# Side-chain changes in a nanobody designed against a pentatricopeptide repeat protein

The starting design is a 119-residue nanobody set against a largely helical site on a pentatricopeptide repeat-containing protein from flowering plants. All structures and effects described here are model predictions, and none has been tested by experiment.

Target sequence: MLKHWMYFGKCKWWGIEPDEISIVSVLPACAQLGSLELGEWIHMYCDKNHLLRRTVICNALIEMYIKCGCINQASQLFDQMVKRDVVSWSTMIGGLANHGKAHKAINLFHEMQRWNCSFYVA

Starting design: QVQLQESGGGLVQAGGSLRLSCAASGTDISDYSMGWYRQAPGKQREWVAGITSLGLTDYADFVKGRFTISRDNAKNTVFLQMNSLKPEDTAVYYCNRGFSRTPASSGPWGKGTQVTVSS

Co-folded model of the target and the binder:
């Protein structure tokens, strides 16, 4: 299984570059395996290839970091996102709460309310 | 309370070497990826190198193997070894939490350390 993830990064599926769908599909497996090493490699790959402008990729990375127990790195990525959506906010707030960061989770909840009141209708 | 203190800069002749240090306090860098950035007068701040929490590294294209980023989590410190320095490397160098190629436009930056490379 680890060999497959390393081939994902090194071999490039018959000359085809990994795309958003491939990366979003792989990150949950990183989280389930607890493989922070693979998750960080994917994060650096995304940064190098300008994929971090895509909200869905950032959300998947944030979830991966949270499930690996890396709340500080998840929070850092959230803070640097160009565009956030309701999934971004919900995932980060939930992650902070589940990691015992209640004050930070409450503060972020208030930031979310100021960000866009309409997203609460969802 | 988070403080990042850059040091190790100075005046050096072209072809020389310098080792920059970034000592952190008020935070445990083992929980974070780290990066080095630089800013020459009249230019935008640009990414130089990044290192993940587990030690995976990457570099800007202009580095071309001349610089090495490293970390010592026990000393709460990040390093940038700079070899084969060129006058074009003259800039103020900053460390920051995070390895992103796109430096934050806002947020806390340290004072930096000046590197001046004479021809």
């Amino acid at each position: 299984m680890l060999k497959h993830w390393m081939y994902f990064g090194k071999c490039k599926w018959w000359g085809i570059e990994p795309d958003e769908i491939s990366i979003v599909s792989v990150l949950p497996a990183c989280a389930q395996l607890g493989s922070l090493e693979l998750g960080e490699w994917i994060h650096m790959y995304c940064d190098k290839n300008h994929l971090l402008r895509r909200t869905v990729i950032c959300n998947a990375l944030i979830e991966m970091y949270i499930k690996c127990g890396c709340i500080n790195q998840a929070s850092q990525l959230f803070d640097q996102m160009v565009k956030r959506d309701v999934v971004s906010w919900s995932t980060m707030i939930g992650g902070l709460a589940n990691h015992g960061k209640a004050h930070k989770a409450i503060n972020l909840f208030h930031e979310m309310q100021r960000w866009n009141c309409s997203f609460y209708v969802a | 309370q988070v403080q990042l203190q850059e040091s190790g800069g100075g005046l050096v002749q072209a072809g020389g070497s310098l080792r920059l240090s970034c000592a952190a306090s008020g935070t445990d860098i083992s929980d974070y990826s780290m990066g080095w950035y630089r800013q020459a007068p009249g230019k935008q701040r640009e990414w130089v190198a990044g290192i993940t929490s587990l030690g995976l590294t990457d570099y800007a294209d202009f580095v071309k193997g001349r610089f090495t980023i490293s970390r010592d989590n026990a000393k709460n410190t990040v390093f940038l070894q700079m070899n084969s320095l060129k006058p074009e490397d003259t800039a103020v160098y900053y460390c920051n939490r995070g390895f992103s190629r796109t430096p934050a436009s806002s947020g806390p930056w340290g004072k930096g350390t000046q590197v001046t490379v004479s021809s």

Residues are numbered sequentially along each chain, not by an antibody scheme. The binder's CDR1 meets target Asn72 and Gln73. Its CDR2 hydrogen-bonds to target Glu40 and rests against Leu36, Glu37, Trp41 and Met44, while CDR3 reaches target His43, Met44, Asp47, Lys48 and Gln76. Each mutant is made from, and compared with, the best design so far, called the working design.

## 1. Leucine 54 to isoleucine

Predicted binding after changing leucine 54 to isoleucine is greatly reduced. In CDR2, Leu54 lies against target Leu36, Glu37 and Glu40, with a backbone hydrogen bond to Glu40. Isoleucine keeps all but the packing against Glu40, and binder Ser53 loses its hydrogen bond to target Gln73. Branching close to the backbone may suit this loop poorly.

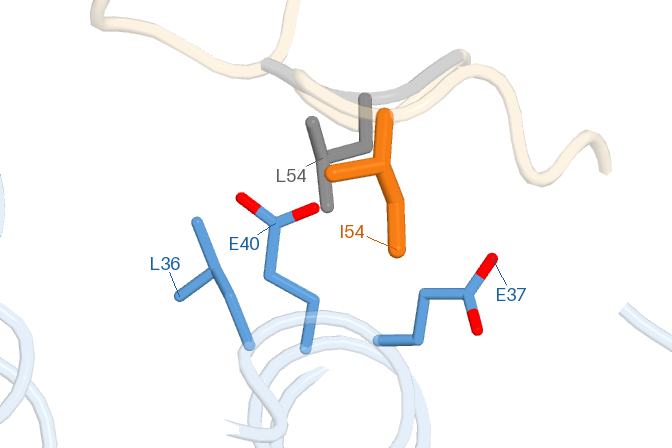
Leucine 54 (gray) to isoleucine (orange), with target Leu36, Glu37 and Glu40 (blue). In every panel, a dashed line is a polar contact in that particular model; a bond that most other predictions lack is treated as absent in the text.

## 2. Threonine 52 to lysine

With threonine 52 changed to lysine, binding drops sharply in the model. Thr52, in CDR2, touches and hydrogen-bonds to target Glu40, whereas the mutant cannot be placed reliably. Lysine's charge complements glutamate, but its length may be hard to accommodate.

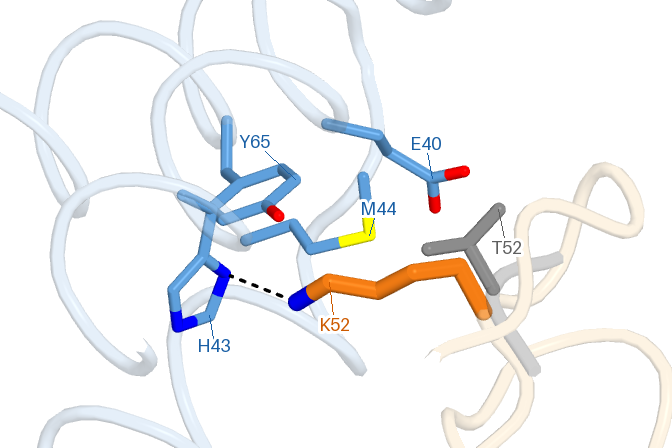
Threonine 52 to lysine, with target Glu40, His43, Met44 and Tyr65.

## 3. Arginine 101 to lysine

Once arginine 101 becomes lysine, the nanobody is predicted to be a much weaker binder. In CDR3, Arg101 forms a salt bridge and a backbone hydrogen bond with target Asp47 and lies against Asp47 and Lys48. The mutant has no dependable pose, suggesting that positive charge alone is insufficient.

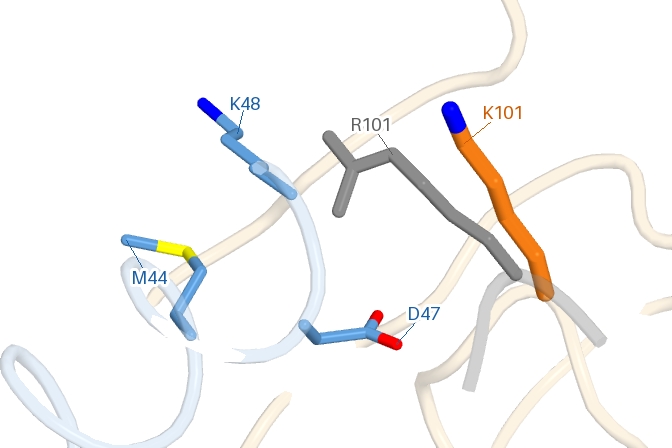
Arginine 101 to lysine, with target Met44, Asp47 and Lys48.

## 4. Threonine 57 to lysine and serine 100 to threonine

Predicted binding after changing threonine 57 to lysine and serine 100 to threonine is improved. CDR2 position 57 only grazes target Met44, before and after. In CDR3, Thr100 trades serine's hydrogen bond to target Asp47 for packing against Asp47 and Leu52, plausibly through its extra methyl group.

Binder Asp58 gains a salt bridge to target Lys48, binder Arg101 no longer sits close to that like charge, and binder Phe99 leaves target Asp47. Neither change can be credited alone, and both enter the working design.

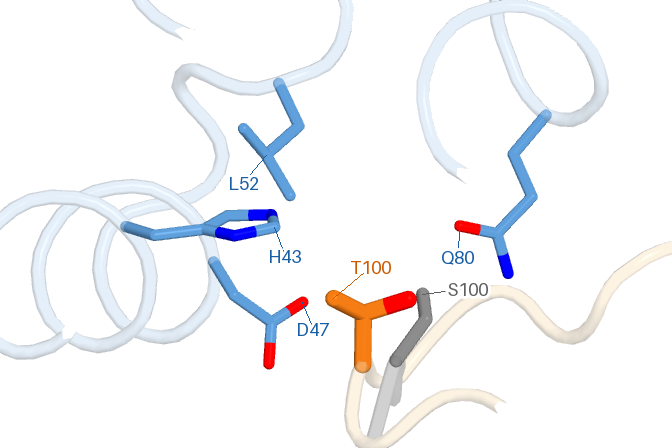
Serine 100 to threonine, with target His43, Asp47, Leu52 and Gln80.

## 5. Leucine 54 to proline and aspartate 58 to tyrosine

With leucine 54 changed to proline and aspartate 58 to tyrosine, modelled binding falls steeply, and the pose becomes uncertain. Proline lacks a backbone hydrogen-bond donor and may distort CDR2 beside target Glu40. Tyrosine adds bulk beside target Met44 and removes the charge that paired with Lys48. Either could be responsible.

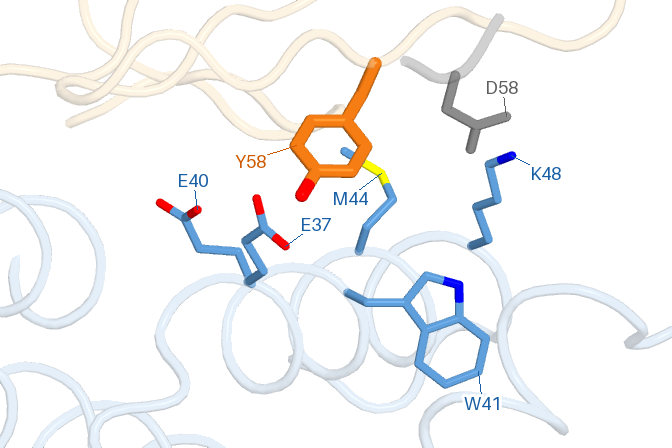
Aspartate 58 to tyrosine, with target Glu37, Glu40, Trp41, Met44 and Lys48.

## 6. Leucine 54 to arginine

Once leucine 54 becomes arginine, the binder is predicted to be neither appreciably tighter nor weaker. Arg54 gives up leucine's contacts and only brushes target Glu40, and the pose shifts. Binder Ser33 replaces Thr52 as a hydrogen-bond partner of Glu40, leaving target Gln73 to binder Asp31 and Tyr32, the latter moving off Asn72. These new contacts may offset the losses. The working design keeps leucine.

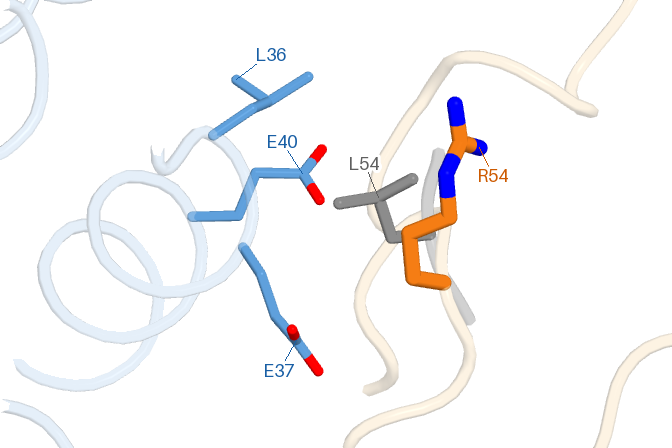
Leucine 54 to arginine, with target Leu36, Glu37 and Glu40.

## 7. Threonine 52 to alanine

Predicted binding after changing threonine 52 to alanine is reduced. Alanine still touches target Glu40 but cannot make threonine's hydrogen bond, and binder Leu54 loses its packing against the same glutamate. Together with the lysine result, this suggests a need for a short side chain bearing a hydroxyl.

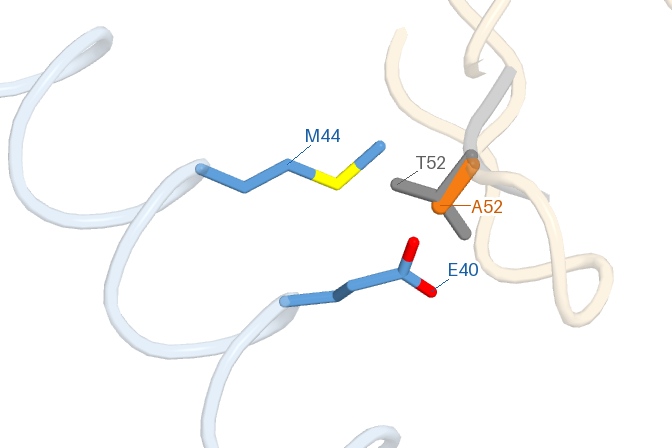
Threonine 52 to alanine, with target Glu40 and Met44.

## 8. Threonine 100 to arginine

With threonine 100 changed to arginine, binding drops sharply in the model. Packing against target Asp47 and Leu52 gives way to a backbone hydrogen bond to Asp47, without a salt bridge. The pose shifts, with the same exchanges around target Glu40 and Gln73 as in mutant 6. Since those were tolerated there, a poor fit of arginine at position 100 is the likelier cause.

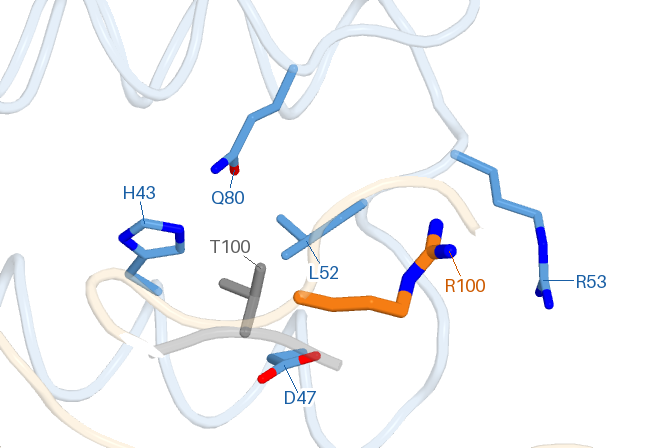
Threonine 100 to arginine, with target His43, Asp47, Leu52, Arg53 and Gln80.

## 9. Arginine 101 to lysine

Once arginine 101 becomes lysine, now alongside Lys57 and Thr100, the nanobody is again predicted to bind much more weakly. Lysine retains the backbone hydrogen bond to target Asp47 but loses the salt bridge and the packing against Asp47 and Lys48. Arginine's longer reach and broad guanidinium group probably allow a fit that lysine cannot match.

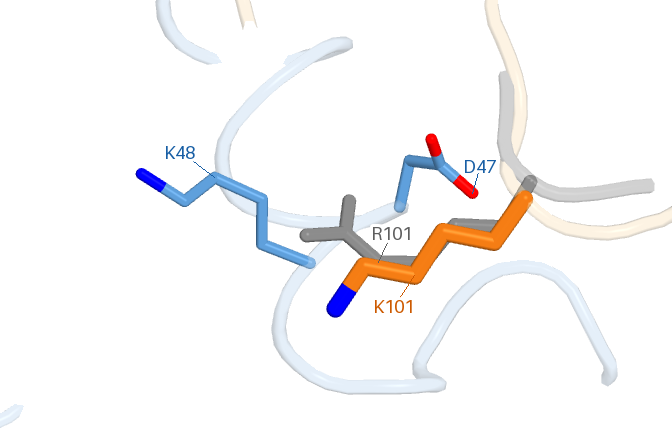
Arginine 101 to lysine, with target Asp47 and Lys48.

## 10. Aspartate 31 to phenylalanine and leucine 56 to phenylalanine

Predicted binding after changing both aspartate 31 and leucine 56 to phenylalanine is greatly reduced. Asp31, in CDR1, only skims target Asn72 and Gln73, while Leu56, in CDR2, nestles against target Glu40, Trp41 and Met44. The mutant cannot be positioned with confidence. A rigid ring may crowd Leu56's site, but the two effects cannot be separated.

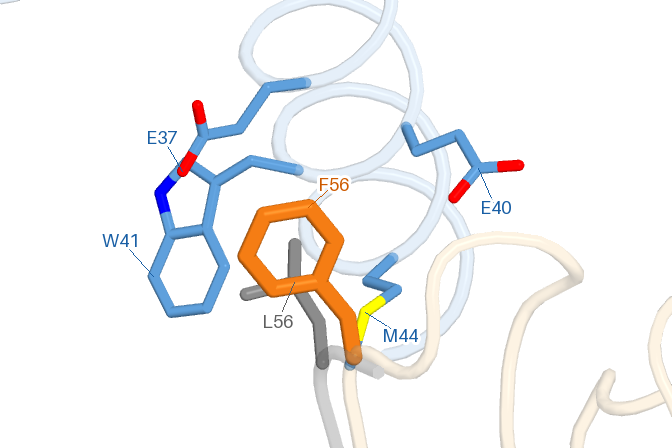
Leucine 56 to phenylalanine, with target Glu37, Glu40, Trp41 and Met44.

## 11. Serine 33 to asparagine

With serine 33 changed to asparagine, modelled binding rises. This CDR1 position keeps its hydrogen bond to target Gln73 and now also rests against it, adding a hydrogen bond to target Tyr65 and a backbone hydrogen bond to Gln76. The longer amide side chain, both donor and acceptor, appears well suited to this polar patch. Asn33 joins the working design.

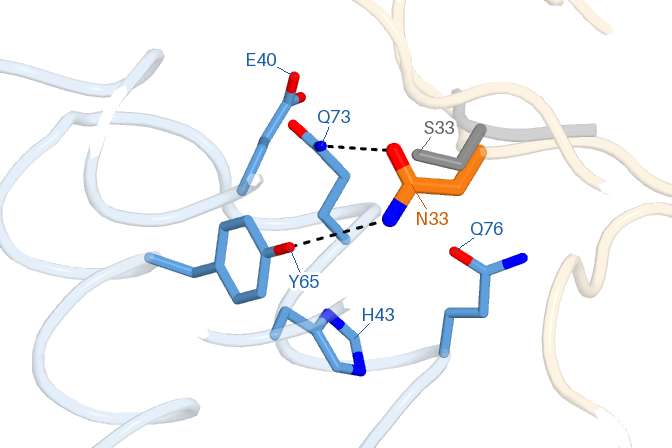
Serine 33 to asparagine, with target Glu40, His43, Tyr65, Gln73 and Gln76.

## 12. Leucine 54 to methionine

Once leucine 54 becomes methionine, the nanobody is expected to bind about as tightly as before. Methionine reproduces leucine's contacts with target Leu36, Glu37 and Glu40, and binder Leu56 gains contact with Glu37. Like leucine and arginine, but unlike isoleucine, it is unbranched at the first side-chain carbon, which may explain the tolerance. Leucine stays.

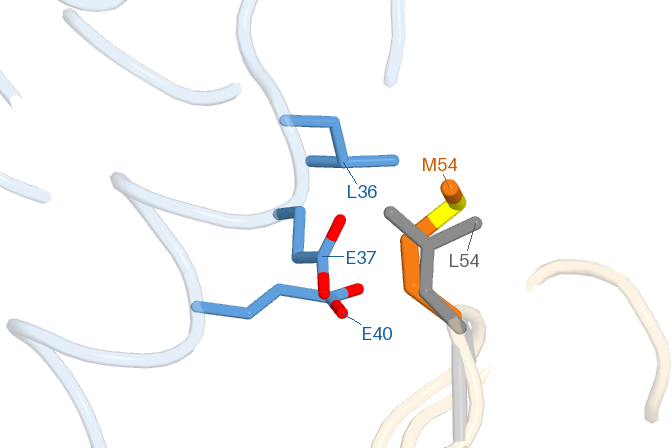
Leucine 54 to methionine, with target Leu36, Glu37 and Glu40.

## 13. Phenylalanine 99 to isoleucine

Predicted binding after changing phenylalanine 99 to isoleucine is greatly reduced. Both side chains contact target His43 and Met44 from CDR3, although binder Asp58 loses its contact with Met44. That difference hardly explains so large an effect. A flat aromatic ring may cover this surface better.

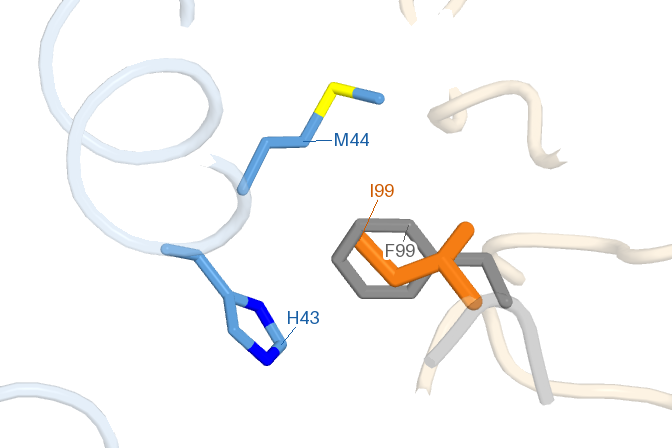
Phenylalanine 99 to isoleucine, with target His43 and Met44.

## 14. Aspartate 58 to glycine

With aspartate 58 changed to glycine, binding drops in the model. Asp58 rests against target Met44, though its salt bridge to Lys48 is no longer seen in the working design. Glycine scarcely reaches Met44, and binder Asn33 loses its hydrogen bond to target Tyr65. Removing the side chain may both sacrifice packing and loosen CDR2.

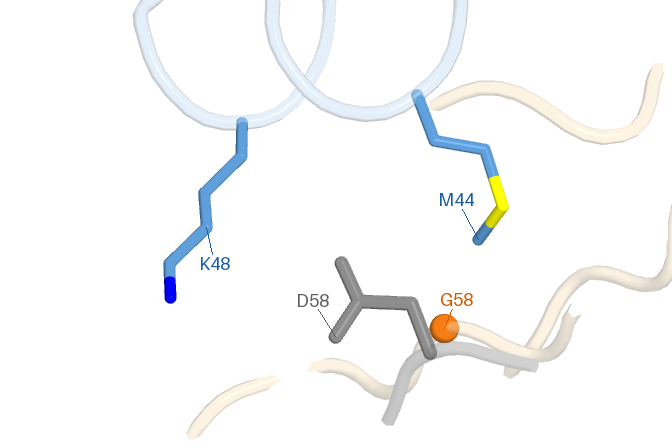
Aspartate 58 to glycine, with target Met44 and Lys48.

## 15. Tyrosine 32 to proline and threonine 100 to phenylalanine

Once tyrosine 32 becomes proline and threonine 100 becomes phenylalanine, the binder is predicted to be much weaker. Pro32 loses tyrosine's contact with target Asn72 and only grazes Gln73. Binder Asp31 also leaves Asn72, and Asn33 loses its hydrogen bonds to target Tyr65 and Gln73.

Thr100 by now rests only on target Asp47; phenylalanine adds Met44, while binder Phe99 and Thr102 gain contact with target Asp47 and Gln80, respectively. Disruption of CDR1 may outweigh this extra packing, but neither change is isolated.

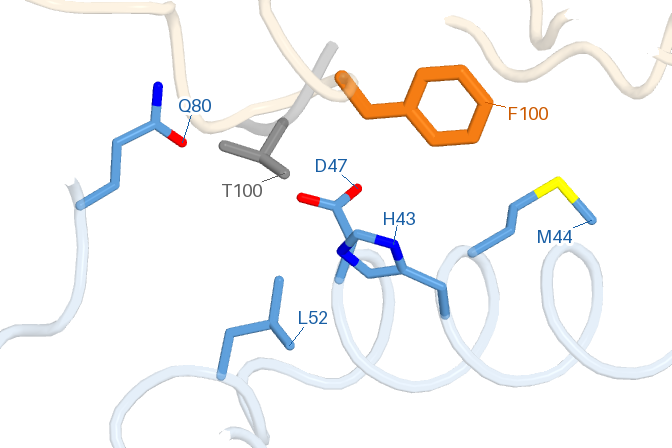
Threonine 100 to phenylalanine, with target His43, Met44, Asp47, Leu52 and Gln80.

## 16. Aspartate 58 to tryptophan

Predicted binding after changing aspartate 58 to tryptophan is reduced. Tryptophan keeps contact with target Met44 and hydrogen-bonds to Asp47, and binder Arg101 gains a hydrogen bond to Asp47's backbone. However, binder Phe99 loses contact with Met44, and Arg101 with target Lys48. The large ring seems to displace useful neighbors, so with glycine also unfavorable, a modest side chain appears best.

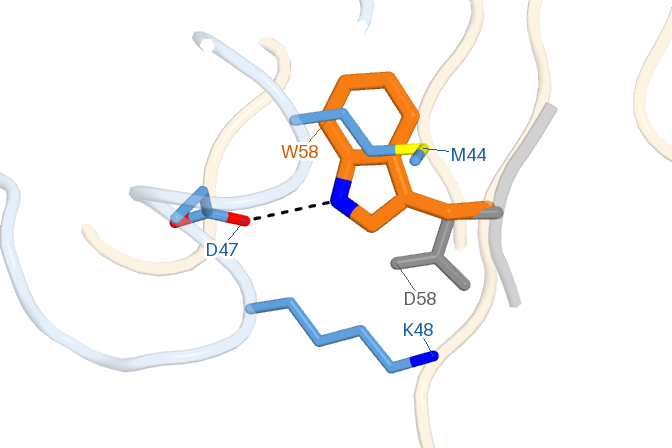
Aspartate 58 to tryptophan, with target Met44, Asp47 and Lys48.

## The final design and what the target favors

The best design is mutant 11, which carries serine 33 to asparagine, threonine 57 to lysine and serine 100 to threonine. It is predicted to bind much better than the starting design, with a confidently modelled interface.

Final design: QVQLQESGGGLVQAGGSLRLSCAASGTDISDYNMGWYRQAPGKQREWVAGITSLGLKDYADFVKGRFTISRDNAKNTVFLQMNSLKPEDTAVYYCNRGFTRTPASSGPWGKGTQVTVSS

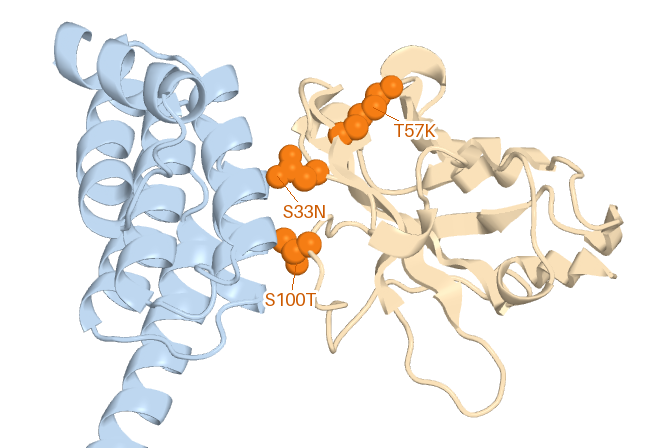
The whole final complex, with the target pale blue, the binder pale orange and the side chains that differ from the start as orange spheres.

In CDR1, the predictions favor asparagine at position 33, bonding to target Tyr65, Gln73 and Gln76. In CDR2, they favor the hydroxyls of Thr52 and Ser53 facing target Glu40, with Leu56 and a modestly sized Asp58 against target Met44. Position 54 accepts leucine or methionine, or arginine with a shifted pose. In CDR3, they favor aromatic Phe99 over target His43 and Met44, followed by compact Thr100 and salt-bridging Arg101 at target Asp47, though the benefit of Thr100 is seen only together with Lys57.

The predictions argue against lysine or alanine at binder position 52, isoleucine at 54 or 99, glycine or tryptophan at 58, arginine at 100 and lysine at 101. The paired changes introducing prolines or aromatic rings are also unfavorable, without showing which member is responsible. Overall, the modelled site appears to reward precise shape and hydrogen bonding more than added bulk or complementary charge alone.